A minibinder against a xylose isomerase-like TIM barrel domain-containing protein

The starting design is a helical minibinder of 87 residues that lies against a loop-rich surface of its target, a xylose isomerase-like TIM barrel domain-containing protein. All structures here are computed, and each outcome is a prediction from the modelled interface, not a measurement.

The target sequence, which may be one domain of the protein, is: MTTTTPDLVATCWTSAGNVGPLDTSEASPIPVLERVRAVGATGWMGMGLVYDDLLVVQDTIGFAELRRHAHAAGLRHLEVELATGWWRTEDQSWRDKWNLLLEAATELGAAFIKIGTEFGEPVTDLTMFVDPLRSLADEAAAAGTRVALEPLPFGLIASMPQGAELIRAVDHPAAGLLVDYWHVFRAGTSLGELADCLDPSIVFGIELCDARAEVVGTLFEDTRDRRTLVGQGDQDVAGFIRTMRDIGYTGPWGVEILSSEHRQRPLWDALRAAYSTALQAFE

The starting binder sequence is: MSKKRKLLKEALDLLDEISPKEFAEKFAEINDGPVAKRLLKMSKTFKNPEELKYAIKFAIVYGVGHGGDEEALKQQVKAGRKVYAKK

The predicted pose of the binder on its target:
Amino acid sequence: MTTTTPDLVATCWTSAGNVGPLDTSEASPIPVLERVRAVGATGWMGMGLVYDDLLVVQDTIGFAELRRHAHAAGLRHLEVELATGWWRTEDQSWRDKWNLLLEAATELGAAFIKIGTEFGEPVTDLTMFVDPLRSLADEAAAAGTRVALEPLPFGLIASMPQGAELIRAVDHPAAGLLVDYWHVFRAGTSLGELADCLDPSIVFGIELCDARAEVVGTLFEDTRDRRTLVGQGDQDVAGFIRTMRDIGYTGPWGVEILSSEHRQRPLWDALRAAYSTALQAFE
Amino acid sequence: MSKKRKLLKEALDLLDEISPKEFAEKFAEINDGPVAKRLLKMSKTFKNPEELKYAIKFAIVYGVGHGGDEEALKQQVKAGRKVYAKK
Repeated sequence: MTTTTPDLVATCWTSAGNVGPLDTSEASPIPVLERVRAVGATGWMGMGLVYDDLLVVQDTIGFAELRRHAHAAGLRHLEVELATGWWRTEDQSWRDKWNLLLEAATELGAAFIKIGTEFGEPVTDLTMFVDPLRSLADEAAAAGTRVALEPLPFGLIASMPQGAELIRAVDHPAAGLLVDYWHVFRAGTSLGELADCLDPSIVFGIELCDARAEVVGTLFEDTRDRRTLVGQGDQDVAGFIRTMRDIGYTGPWGVEILSSEHRQRPLWDALRAAYSTALQAFE
Repeated sequence: MSKKRKLLKEALDLLDEISPKEFAEKFAEINDGPVAKRLLKMSKTFKNPEELKYAIKFAIVYGVGHGGDEEALKQQVKAGRKVYAKK
């Protein structure tokens, strides 16, 4: 009686079809209600949508109608992404995108808005982020949602320990981390180091995938196109899952298959493959 | 495709056709706002041209606001068309 099926979330790229980060349009070419139906029918408990998807939804069926269809398909978790630029005091150009993400999160009942920084050399002094992130968390909390920061090894906040340090300095219940194992793996953060820096109160989401040991191209190119299905790379995915459970994480598990090959698969085949391979890592 | 998406496509295509350093410098010639300053700083920081290209793409896709920065992007694309259409 201990076999509990894990709750898996198809992050936005996993259900998006032939579209990837930094394409001219990041909107899925697949009609959103077709995506919702397929995600629900293939066993996922939730899904993600990117900003450009939300623009299409806003201009068509609207967020309330999308939420109704998502709930009818059995989806209990929605998330949206990506906000950046939020730490800039003099440059408010990021605000329009943030406002749409916040509106969408409110209407969809999103569990969080994924936020990031930008490509660059890692900063050594996190002070510049503290007050801006706390302000963002205030806005998210007022909207009934949260912000989940994703450290990237090629970004200004380059590791999970650094991200955890920032989140603790912010000390806000609506500010936490999105722990993508690909970024942990490529940052060279061991599972022991990960366990030492995290606790369940600051982990708002997780993203699973796999990757070969060797990086292909730049780190961005490698994460964008060369992730694999779980179990088909060199990551210790089962060990990562145990580590996150051991620190007390009880939330759902995102699966983010950023892969050129995955983009070429028909929607239902892509979703079944990502779901079944991820599920096997919990056995 | 929306007018904004068409503009983004043209800008990203131009960035694939010219050096990312040249892109950042030309953008800064027609715009003295915070995005232009950031692109120029990036061009001095990143040694690898491919890394700089993706940093600029990210800044354009996620960091360029509406209004003033969009107009500068239009001017950059227009200038690029004139230069590269004649080659």

Helix 4 of the binder supplies the middle of the interface. Its Y54, A55, F58, V61 and Y62 cover a patch that includes target L22, T84, F119 and F220, with hydrogen bonds from Y54 to target E221 and from Y62 to target E26. Binder helix 1 rests against target T24 and S25, while helix 3 reaches target R88, D91 and E118. Each design below is made from the reference, meaning the best design so far, and is compared with it. The starting design is the first reference.

G65->A, in binder helix 4, leaves predicted binding about the same. Neither glycine nor alanine makes a lasting contact with the target, and the neighbouring binder H66 loses its contact with target D96. Alanine generally suits a helix better than glycine, but that brings no evident benefit here, and the mutation is not kept.

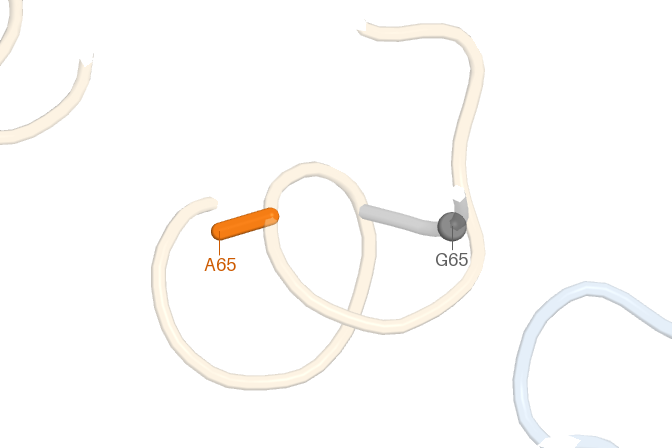
G65->A with the old binder laid onto the new pose, the old residue in gray and the new in orange; target residues, blue in the close-ups, are too distant to be drawn here. Only one of the repeated predictions is pictured each time, with dashes for its possible hydrogen bonds; some don't hold up in repeat predictions, and the text doesn't count them.

With K57->L in helix 4, the design is expected to be a far weaker binder. The lysine only grazes target L22, yet the leucine variant cannot be placed on the target with confidence. So light a contact does not explain so large a loss. The reference keeps K57.

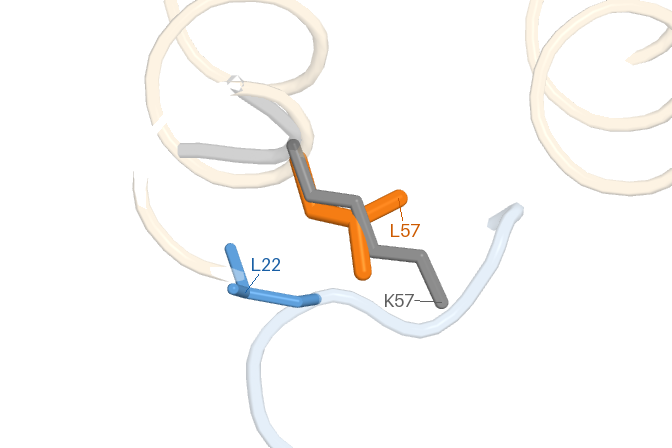
K57->L beside target L22, with the variant laid onto the reference pose.

F58->M, at the next position along the helix, is predicted to impair binding severely. The phenylalanine sits among target L22, T84, E118 and F119, and with methionine no reliable bound arrangement emerges. Methionine is also hydrophobic, but it is narrow and flexible, so the site probably depends on a broad, rigid ring spanning these loops. F58 stays.

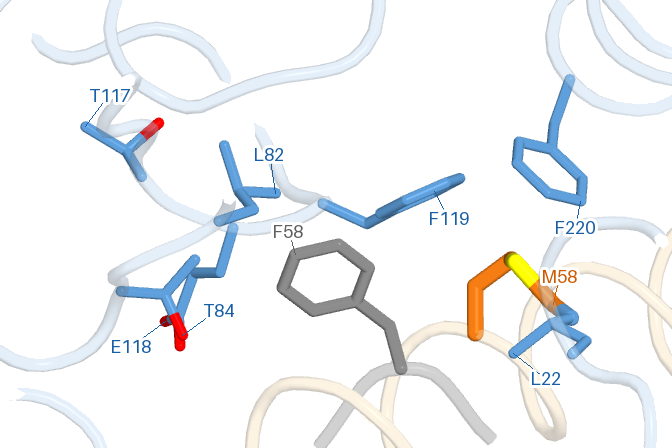
F58->M among target L22, L82, T84, T117, E118, F119 and F220.

The design carrying E51->R, near the start of helix 4, ranks far lower and is dropped. The glutamate lies against target T218, whereas the position of the arginine variant on the target is uncertain. Reversed charge or extra length may be responsible, but E51 has no salt bridge to the target to lose, and its contact does not settle the cause.

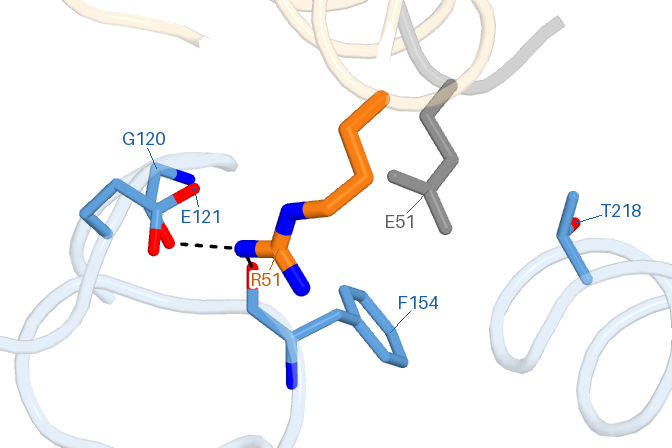
E51->R with target G120, E121, F154 and T218.

For K57->A, computed binding goes down sharply. As with leucine, replacing a lysine that merely brushes target L22 leaves no dependable model of the complex. Since both a large and a small nonpolar residue fare badly, the lysine's charge or its role within the binder may matter, although the contacts do not show how. The starting design remains the reference.

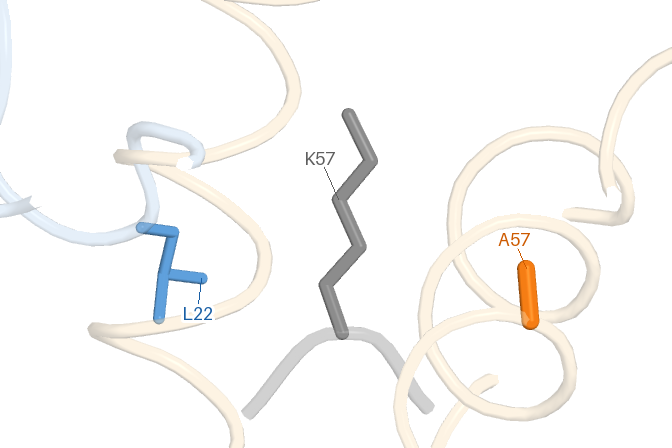
K57->A next to target L22, with the variant superimposed on the reference pose.

F46->M, in the binder loop between helices 3 and 4, is predicted to improve binding. The phenylalanine rests on target F119 and G120, while the methionine only just reaches G120, and binder T45 also loses its contact with target E121. Reduced contact does not in itself explain the gain. Perhaps a slimmer, more flexible side chain lets the nearby helix settle better around target F119. This design becomes the reference, and M46 is carried forward.

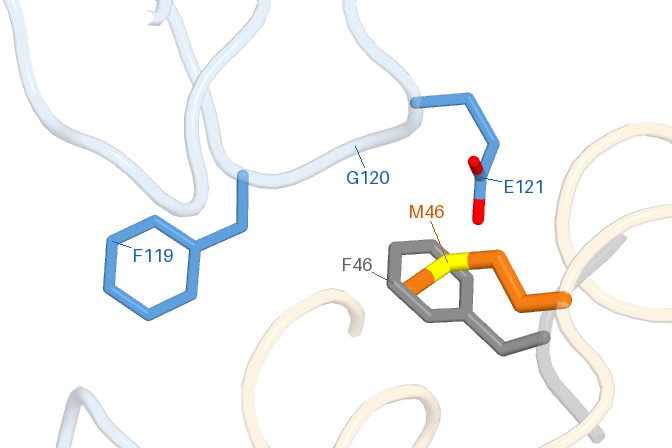
F46->M alongside target F119, G120 and E121.

H66->Q, toward the far end of helix 4, ranks about level with the reference. In the M46 design the histidine forms a hydrogen bond to target D96, and the glutamine instead makes a glancing contact with target S93. That hydrogen bond therefore appears to contribute little on balance. The reference is unchanged.

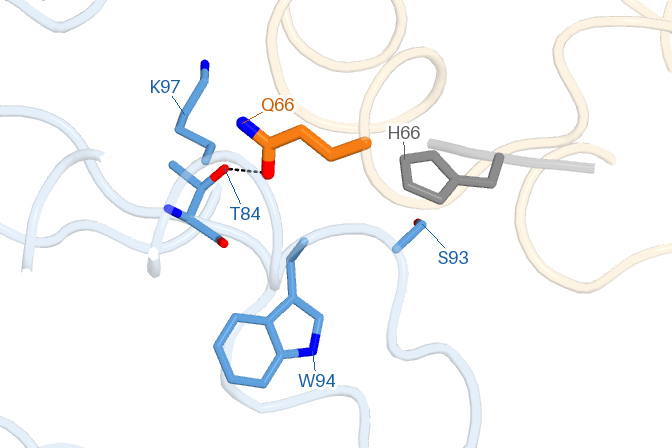
H66->Q near target T84, S93, W94 and K97, with the old binder laid onto the new pose.

With R5->L in helix 1, the modelled interface deteriorates. The arginine lies along target T24 and S25, but the leucine reaches only S25. Elsewhere, the backbone hydrogen bond between binder G63 and target S93 disappears. A long, polar side chain seems better matched to this hydroxyl-bearing loop than a shorter hydrocarbon, and R5 is retained.

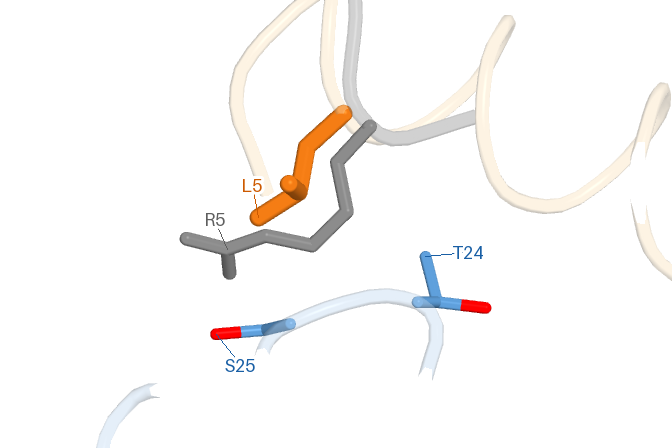
R5->L with target T24 and S25.

R38->E, in helix 3, is expected to give a much weaker binder. The arginine presses against target R88 despite their shared positive charge, and forms salt bridges with target D91 and E118. The glutamate variant has no trustworthy placement. An acid could in principle pair with R88, but it would give up those bridges and face their negative charges, which probably costs more. The mutation is discarded.

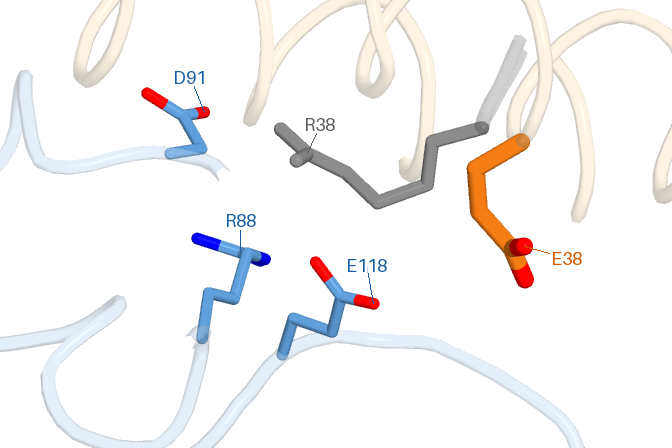
R38->E with target R88, D91 and E118, the variant overlaid on the reference pose.

With A59->E in helix 4, computed binding goes up. The alanine has no persistent contact with the target, whereas the glutamate reaches target R88 and forms a salt bridge. This pairing plausibly outweighs both the new acid's closeness to target E118 and the loss of the backbone hydrogen bond between binder G63 and target S93. The reference now carries M46 and E59.

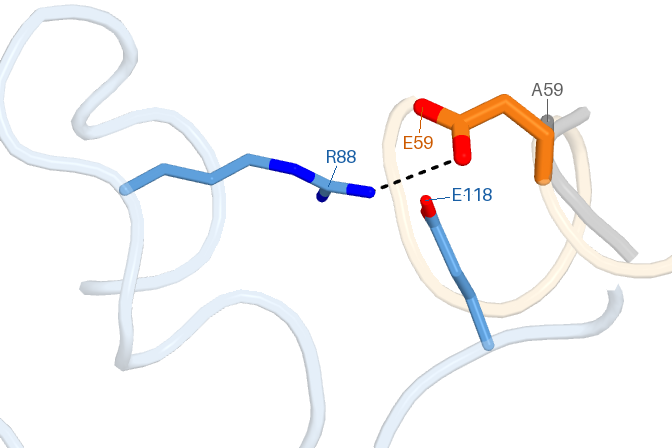
A59->E with target R88 and E118.

Y62->K, in helix 4, is predicted to impair binding. The tyrosine lies against target L22, E26 and L82, forms a hydrogen bond to E26, and makes a backbone hydrogen bond with target T84. Lysine replaces all this with a salt bridge to E26. In helix 1, binder R5 loses the salt bridge it makes with target D52 in the reference, and binder K9 parts from target T24. Charge pairing apparently cannot make up for the ring's packing, so Y62 stays.

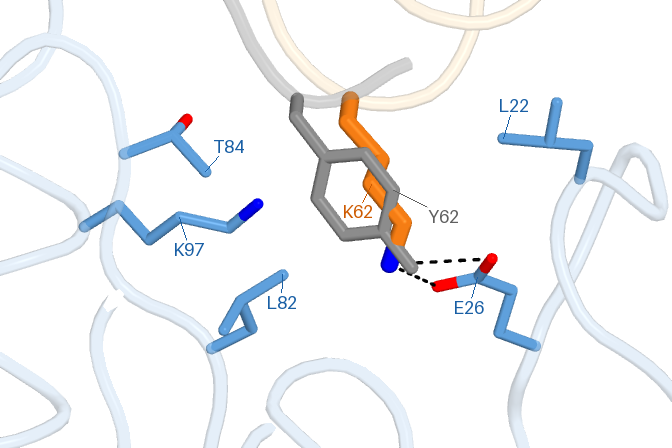
Y62->K among target L22, E26, L82, T84 and K97.

The design with R38->K ranks lower. In the current reference, the arginine lies against target R88 and bridges to target D91. The lysine instead contacts and pairs with target E118, remaining near the charge of R88 without packing against it. Binder Y54 also loses its hydrogen bond to target E221. Together with the glutamate result, this suggests that positive charge helps here, and that arginine's reach and flat guanidinium group add something more. R38 is kept.

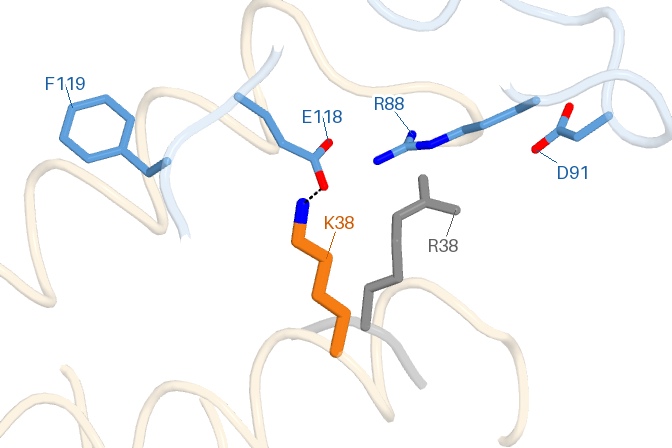
R38->K with target R88, D91, E118 and F119.

When H66->Q is made in the design carrying M46 and E59, the modelled interface improves. Here the histidine rests on target Y51 and makes a backbone hydrogen bond with it. The glutamine keeps the packing on Y51, though not that bond, and also lies against target K97 and forms a hydrogen bond to it, a natural role for an amide oxygen. Binder M46 gains contact with target F119 as well. The same mutation is neutral without E59, so E59 may shift the binder enough to offer position 66 different partners. Q66 joins the reference.

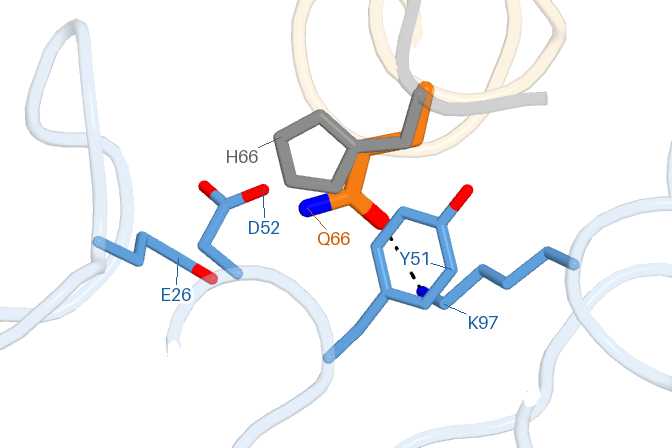
H66->Q with target E26, Y51, D52 and K97.

Y62->K, made with Q66 now present, ranks far lower. The tyrosine touches target L22 and E26 and forms a hydrogen bond to E26. The lysine still touches L22 and forms a salt bridge to E26, but it also brings positive charge close to target K97, and binder M46 loses contact with target F119. Repulsion from K97, now the partner of binder Q66, may explain why the penalty is larger than before. The mutation is not kept.

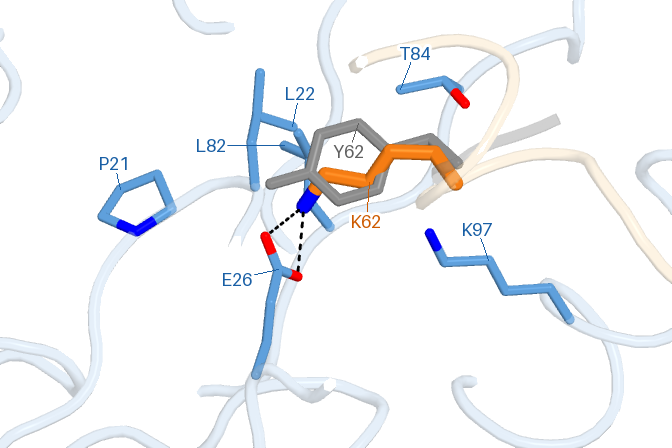
Y62->K among target P21, L22, E26, L82, T84 and K97.

The best design overall combines F46->M, A59->E and H66->Q. It ranks far higher than the starting design, and its interface is predicted with confidence. Its sequence is: MSKKRKLLKEALDLLDEISPKEFAEKFAEINDGPVAKRLLKMSKTMKNPEELKYAIKFEIVYGVGQGGDEEALKQQVKAGRKVYAKK

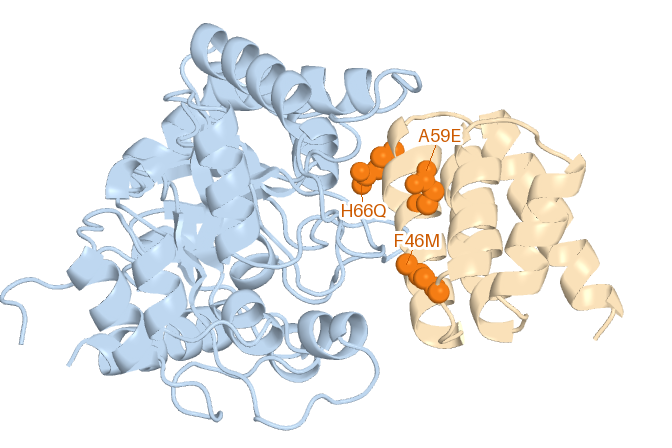
The whole final complex, with the target in pale blue, the binder in pale orange and the side chains from F46->M, A59->E and H66->Q as orange spheres.

For this target, the predictions favor a binder helix with an aromatic face. Binder F58 sits among target L22, T84, E118 and F119, and binder Y62 combines packing on target L22 with a hydrogen bond to target E26. Binder Y54 similarly covers target F119 and F220 while bonding to E221, and binder A55 and V61 add small nonpolar contacts, though none of these three is tested by mutation. On the flanks, arginine is preferred over the replacements tried at binder position 5, facing target T24, S25 and D52, and at position 38, facing target R88 and D91.

The predictions also favor a flexible methionine at binder position 46, a glutamate at 59 and, once that glutamate is present, a glutamine at 66 that reaches target Y51 and K97. The salt bridge from E59 to target R88 is not seen in the final model, so the lasting role of that acid is uncertain. Binder E51 and K57 are best retained, even though their modest contacts do not reveal why. The changes to avoid, by these predictions, are trading the ring at 58 for a flexible chain, trading the ring at 62 for a salt bridge, reversing the charge at 38 or 51, and making 5 or 57 nonpolar.